The target is a bacterial EndoU nuclease domain-containing protein from Flavobacteriaceae.

Target sequence: MLPRNWSLERIKEEVAWVYENTVAKGVDPDFINSKGHKFYDGLTSEKSFRIRIEIKNENIINAHPKL

Starting antibody Fv, numbered sequentially along each chain: VH: QVQLQESGPGLVKPSETLSLTCTVSGGSVSSRNSNWGWIRQPPGKGLEWIGSILYGEYTNYNPSLKSRVTISVDTSKNQFSLKMNSMTAADTAVYYCARGEPPSESEEVFFGNNYFAYWGQGTLVTVSS VL: QSALTQPPSVSGAPGQRVAISCTGSSAKIRISNNVHWYQQLPRTAPKLLIYGNDDRASGVPDRFSGSQSGTSASLVITGLQPEDEADYFCQSVLFLSFPAVFGTGTKVTVL

Predicted structure:
Amino acid sequence: MLPRNWSLERIKEEVAWVYENTVAKGVDPDFINSKGHKFYDGLTSEKSFRIRIEIKNENIINAHPKL
Amino acid sequence: QVQLQESGPGLVKPSETLSLTCTVSGGSVSSRNSNWGWIRQPPGKGLEWIGSILYGEYTNYNPSLKSRVTISVDTSKNQFSLKMNSMTAADTAVYYCARGEPPSESEEVFFGNNYFAYWGQGTLVTVSS
Amino acid sequence: QSALTQPPSVSGAPGQRVAISCTGSSAKIRISNNVHWYQQLPRTAPKLLIYGNDDRASGVPDRFSGSQSGTSASLVITGLQPEDEADYFCQSVLFLSFPAVFGTGTKVTVL
Repeated sequence: MLPRNWSLERIKEEVAWVYENTVAKGVDPDFINSKGHKFYDGLTSEKSFRIRIEIKNENIINAHPKL
Repeated sequence: QVQLQESGPGLVKPSETLSLTCTVSGGSVSSRNSNWGWIRQPPGKGLEWIGSILYGEYTNYNPSLKSRVTISVDTSKNQFSLKMNSMTAADTAVYYCARGEPPSESEEVFFGNNYFAYWGQGTLVTVSS
Repeated sequence: QSALTQPPSVSGAPGQRVAISCTGSSAKIRISNNVHWYQQLPRTAPKLLIYGNDDRASGVPDRFSGSQSGTSASLVITGLQPEDEADYFCQSVLFLSFPAVFGTGTKVTVL
């Protein structure tokens, strides 16, 4: 699912993009797990696919492609 | 249990390259849901992160060391390694390898918690003429 | 690149409470830090105590707790014991993820 030509820096940039367009804008989480972690799904900057960001309290602890 | 063991020379001459290896047991070095790092500590001083292999394939380095550091993996030996060029007396330190716990159950992880749950015992590297 | 700042030392008598701060640069932090804490007993490798700001590692007593607010994090030890005398390091990334920076370290002395 991850584009094969993405560098680590591109991955960081795209995660930041999704964060700024979901979490930072105060949208509601798409899912909350049993530990209370909040998950936010957002499109990449090119709108090619979604990335899911996992938030514990106010801190990002993981991000991955949403299938 | 994951266990890590550093190996390599304890003495390196100035300007030469340090080469250290970390042997991993009780886990796979190629696991995409954890990270593998090198950290050093000059005698009597604090911890300095050198670099890590993230999620089985992405290397990330301390910007202050990046120009002279390479971290690599040998999956056939279940090892990861550190090379650091142009060693000086300031690079004398205990060198640790370490492994982080996975941040989630996902096999594909871009970004996650990057703490180090398991540490090797450390190996002292002295840079001296 | 900024280091995470910790007080050089704190002290307390057995049974008392001590707190260790860990402060990072706050300018334009858009991806929140995750702060981890390590204990280093004399002449040993560091040991994970707290991860993800407030989760205790396996086997860590509940007298150790962590918290994070804004650009600062705190490790608190209640019921201070002689065996808690050690160096304590926070660790986090200054930007997007991946271990980049350790704190300057705090020596805890038990009086």

All structures and changes in binding here are computed, not measured.

Round 1 tries light-chain p.Asn53Leu in CDR-L2, where the asparagine only grazes the target's Asn59. The swap is predicted to be binding-neutral and is dropped. Leucine finds no steady partner, so its hydrophobic surface probably goes unused.

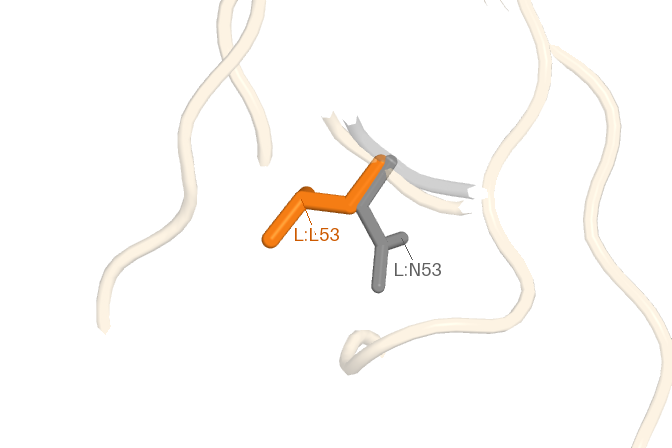
Light-chain p.Asn53Leu, with the old binder laid onto the new pose and no target residue close enough to draw; close-ups show the old side chain gray, the new one orange and the target blue. Each close-up shows one of several predicted models, with close polar atoms joined by dashes; a bond that most other predictions lack is treated as absent in the text.

Round 2 tries heavy-chain p.Phe111Met in CDR-H3. The phenylalanine rests on target Ile60 and shares a backbone hydrogen bond with target Ala63. Predicted binding stays flat, and the working design is unchanged. Methionine keeps that bond and leans on Ile11 instead, apparently trading one hydrophobic contact for another.

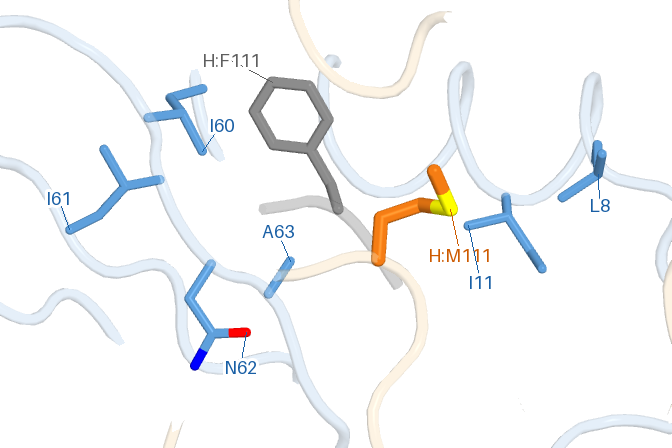
Heavy-chain p.Phe111Met with target Leu8, Ile11, Ile60 and Ala63.

Round 3 tests light-chain p.Ile31Arg in CDR-L1, where isoleucine brushes target Ile60. The model shows no real difference in binding, so isoleucine stays. Arginine only skims target Glu58 and Asn59, forming no salt bridge that might reward its charge.

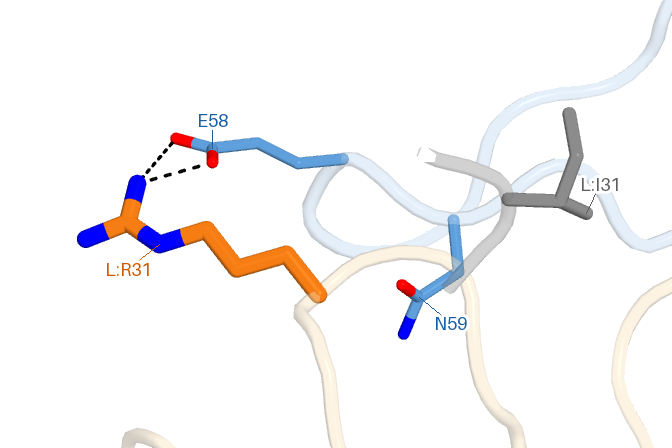
Light-chain p.Ile31Arg with target Glu58 and Asn59, the old binder laid onto the new pose.

Round 4 makes heavy-chain p.Leu54Ile in CDR-H2, at a residue in faint contact with target Leu8. Predicted affinity is far higher, and this becomes the working design. Isoleucine's own contact is just as faint, but heavy-chain Tyr58 now packs against target Ser7, and heavy-chain Ser106 hydrogen-bonds to target His64. Branching nearer the backbone may reposition the loops, an indirect effect.

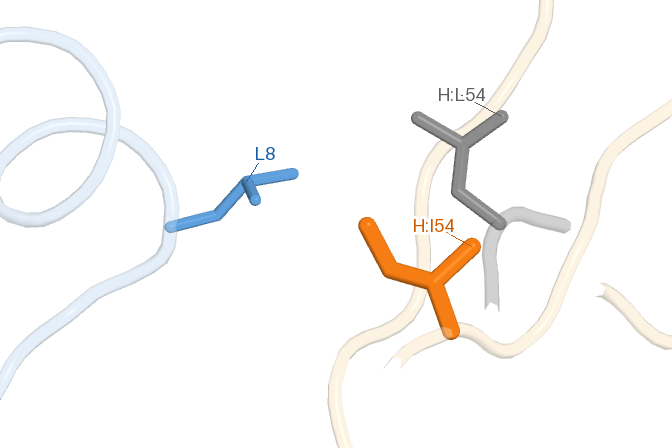
Heavy-chain p.Leu54Ile beside target Leu8.

Round 5 tries light-chain p.Asn34Asp in CDR-L1, where asparagine hydrogen-bonds to the backbone of target Ile60. The variant is predicted to bind worse than the working design and is set aside. Aspartate gains a salt bridge with target Lys56 but cannot donate the old hydrogen bond, and heavy-chain Ser104 loses its bond to target Asn62. The new charge pair seemingly does not cover these losses.

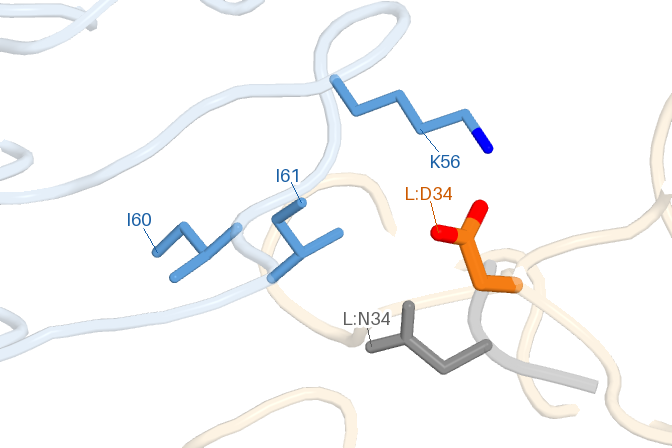
Light-chain p.Asn34Asp with target Lys56, Ile60 and Ile61.

Round 6 tests heavy-chain p.Phe111Leu. In the working design, the ring now lies against Leu8, Ile11, Lys12 and Val15 of a target helix. The swap is predicted to disfavor binding and is dropped. Leucine keeps the Ala63 backbone bond but touches only Val15 on the helix, suggesting a poorer fit.

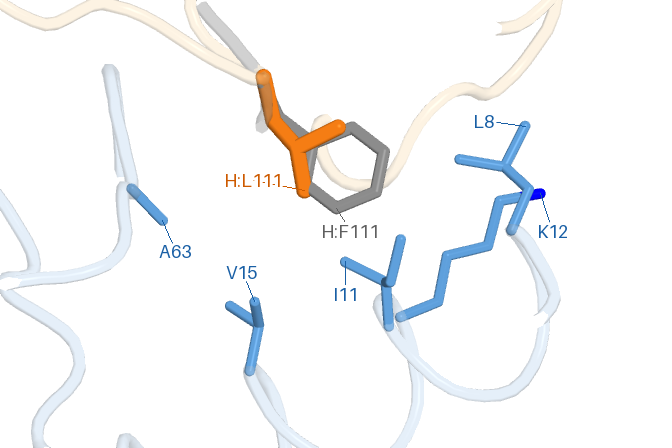
Heavy-chain p.Phe111Leu with target Leu8, Ile11, Lys12, Val15 and Ala63.

Round 7 tries heavy-chain p.Phe111Arg against the same helical patch. Predicted binding falls sharply, and phenylalanine stays. The model cannot place this variant reliably, so its contacts are unknown. A positive charge is plausibly unwelcome among hydrophobic side chains and next to target Lys12.

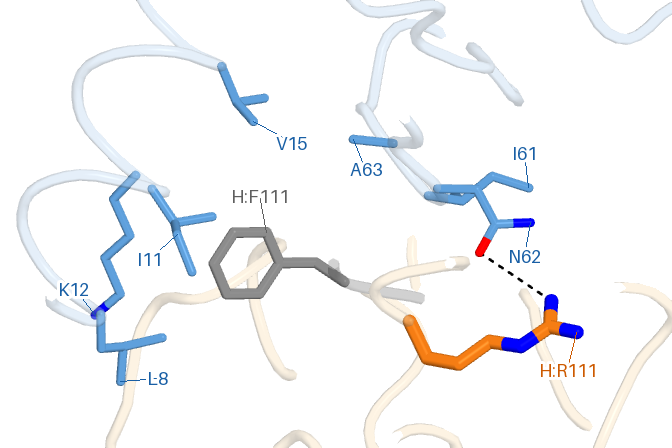
Heavy-chain p.Phe111Arg with target Leu8, Ile11, Lys12, Val15 and Ala63.

Round 8 makes heavy-chain p.Pro103Ser in CDR-H3, where proline sits against target Asn62. The computed result is a loss of binding, so the swap is discarded. Serine makes no lasting contact, and heavy-chain Ser104 and Ser106 lose their hydrogen bonds to target Asn62 and His64. A small, flexible residue may support this loop less well.

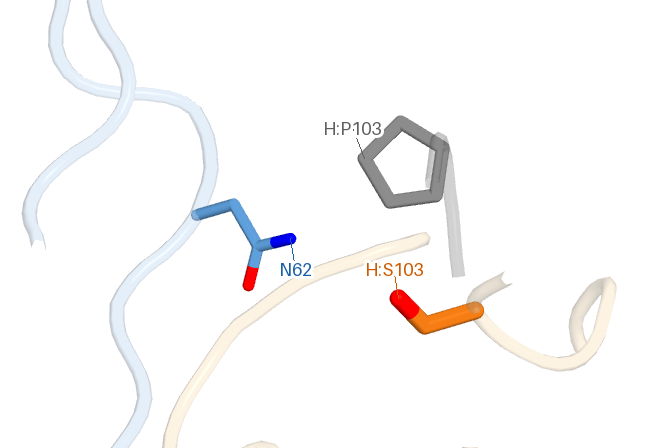
Heavy-chain p.Pro103Ser near target Asn62, the old binder laid onto the new pose.

Round 9 tries heavy-chain p.Asn113Asp in CDR-H3, at a residue with no stable target contact in the working design. Predicted affinity is higher, and the swap is kept. The pose shifts, and Asp113 packs against target Ile61 and pairs with its backbone, as asparagine did in the starting design. Heavy-chain Asn60 and Ser104 gain hydrogen bonds to target Lys12 and Glu54, respectively. The benefit probably comes from this reseating, since the aspartate forms no salt bridge with the target.

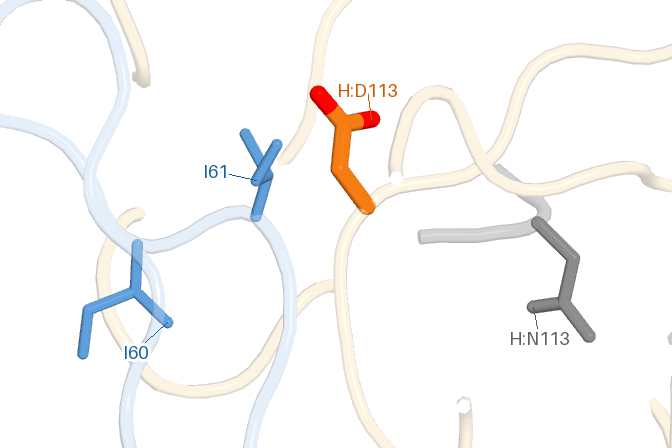
Heavy-chain p.Asn113Asp with target Ile60 and Ile61, the old binder laid onto the new pose.

Round 10 tests heavy-chain p.Pro103Val, with the proline now resting on target Ile61. The variant is predicted to bind far worse, and proline stays. Valine still touches Ile61, but heavy-chain Phe110 leaves target Ala63, and CDR-L1 loses contacts with target Asn57 and Asn59. The cost seems to arise elsewhere in the interface, though its size is hard to explain.

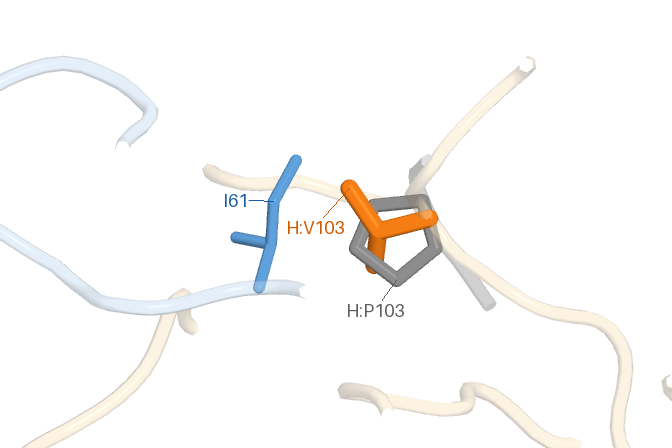
Heavy-chain p.Pro103Val beside target Ile61.

Round 11 tries light-chain p.Pro99Asp in CDR-L3, where proline has no steady hold on the target. The swap is predicted to favor binding and joins the working design. Aspartate just reaches target Lys12, while light-chain Phe95 gains packing on target Ile60. Charge attraction and a freer backbone may both help.

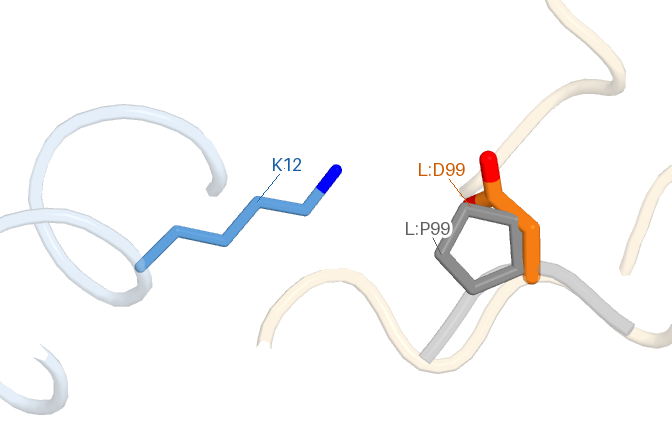
Light-chain p.Pro99Asp near target Lys12.

Round 12 makes light-chain p.Asn53Asp, where asparagine now grazes target Asn57. Predicted binding goes down, and the swap is dropped. Aspartate approaches target Lys56 without forming a salt bridge, and light-chain Phe95 loses Ile60. With light-chain Asp54 and Asp55 adjacent, another acid may crowd the loop with charge, which the earlier leucine did not.

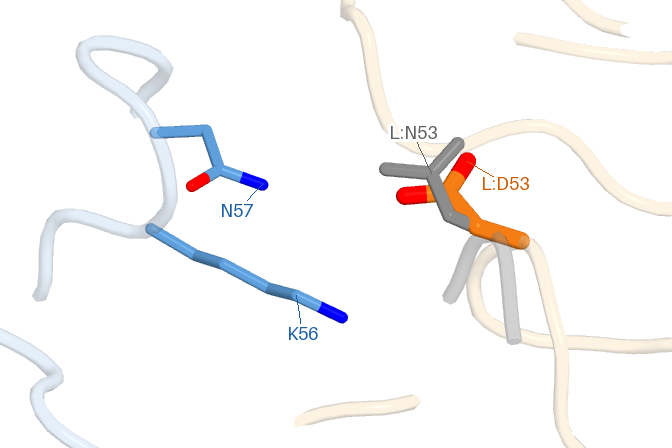
Light-chain p.Asn53Asp with target Lys56 and Asn57.

Round 13 tries heavy-chain p.Phe111Ile, replacing a ring that covers target Leu8, Ile11 and Lys12. The model shows no real difference in binding, so phenylalanine is retained. Isoleucine keeps the Ala63 backbone bond and packs against Lys12 and Ala63. An aromatic ring thus seems dispensable, although the contacts do not explain why isoleucine is tolerated where leucine was not.

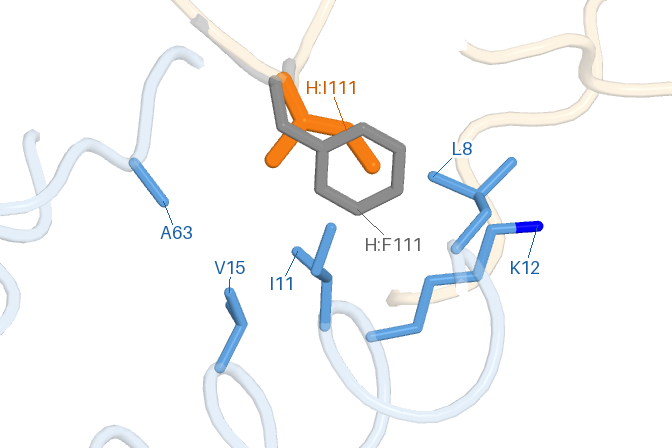
Heavy-chain p.Phe111Ile with target Leu8, Ile11, Lys12, Val15 and Ala63.

Round 14 revisits heavy-chain p.Pro103Val, now alongside light-chain Asp99, with proline still on target Ile61. Predicted affinity is higher, and valine enters the working design. It keeps the Ile61 contact, heavy-chain Ser104 also packs there, and heavy-chain Ser106 gains a hydrogen bond to target Glu54. Only Asp99 distinguishes this variant from that of round 10, so the reversal suggests dependence on the surrounding design, or uncertainty in the predictions.

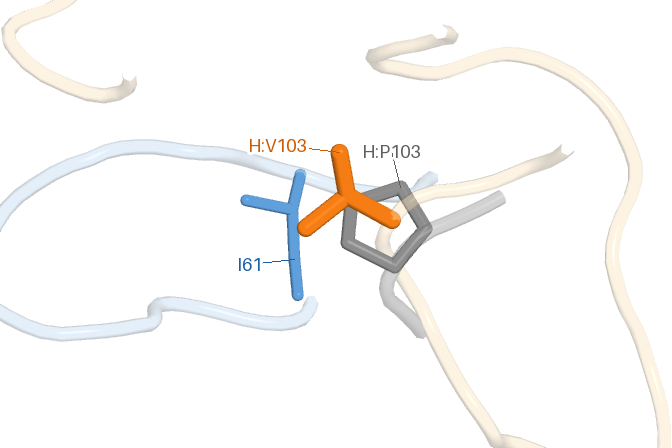
Heavy-chain p.Pro103Val with target Ile61.

Round 15 tests heavy-chain p.Phe111Tyr, adding a hydroxyl to the ring on target Leu8, Ile11 and Lys12. The variant is predicted to bind worse and is set aside. Tyrosine preserves those contacts and the Ala63 bond, and even reaches target Val15. The likely cost is a polar group in hydrophobic surroundings, consistent with the arginine result.

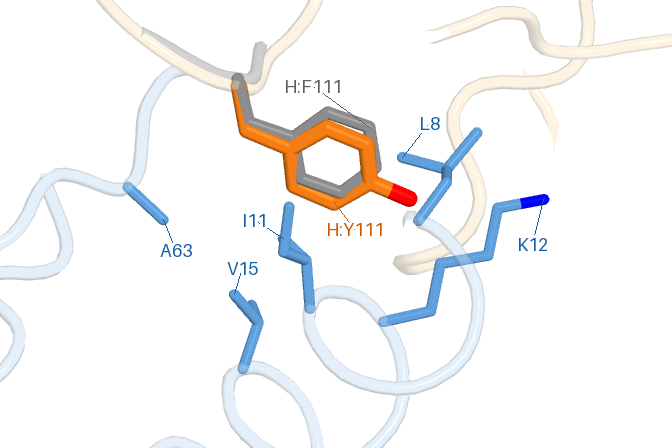
Heavy-chain p.Phe111Tyr with target Leu8, Ile11, Lys12, Val15 and Ala63.

Round 16 tries heavy-chain p.Ser104Ala in CDR-H3. The serine hydrogen-bonds to target Glu54 and lies against target Ile61 and Asn62. The swap is predicted to disfavor binding, so serine stays. Alanine retains only the Asn62 contact, and heavy-chain Ser106 also lets go of Glu54. The hydroxyl appears to anchor this stretch of loop.

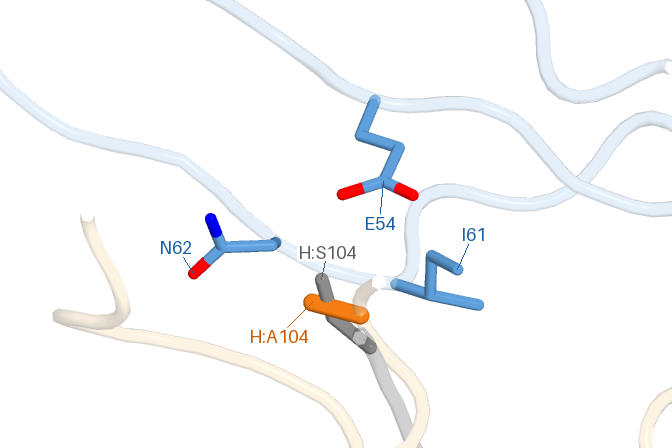
Heavy-chain p.Ser104Ala with target Glu54, Ile61 and Asn62.

The best design overall carries heavy-chain p.Leu54Ile, p.Pro103Val and p.Asn113Asp, plus light-chain p.Pro99Asp. It is predicted to bind far better than the starting antibody, with a confidently modelled interface.

Final sequence: VH: QVQLQESGPGLVKPSETLSLTCTVSGGSVSSRNSNWGWIRQPPGKGLEWIGSIIYGEYTNYNPSLKSRVTISVDTSKNQFSLKMNSMTAADTAVYYCARGEPVSESEEVFFGDNYFAYWGQGTLVTVSS VL: QSALTQPPSVSGAPGQRVAISCTGSSAKIRISNNVHWYQQLPRTAPKLLIYGNDDRASGVPDRFSGSQSGTSASLVITGLQPEDEADYFCQSVLFLSFDAVFGTGTKVTVL

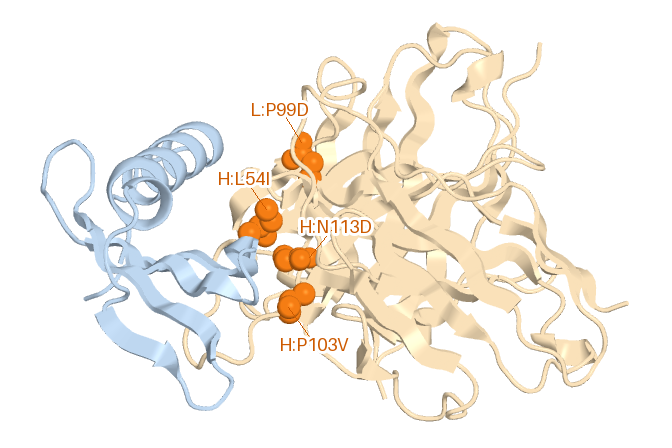
The final complex, with the target pale blue, the binder pale orange and the changed side chains as orange spheres.

Against this target, the predictions favor hydrophobic cover for the helix and backbone pairing with the strand from Ile61 to Ala63. Heavy-chain Phe110 and Phe111 serve both surfaces, while heavy-chain Asp113 pairs with target Ile61 and light-chain Phe95, Leu96 and Phe98 gather around target Ile60. Heavy-chain position 111 suits a nonpolar side chain of fitting shape: phenylalanine, methionine or isoleucine, rather than leucine, tyrosine or arginine. Isoleucine is preferred at heavy-chain 54, and valine at heavy-chain 103 only with light-chain Asp99 present.

Around this core, the predictions favor a hydroxyl at heavy-chain 104 for target Glu54 and an acid at light-chain 99, which in the final model forms a salt bridge with target Lys12. They disfavor serine at heavy-chain 103 and extra acids at light-chain 34 and 53, even with target Lys56 nearby.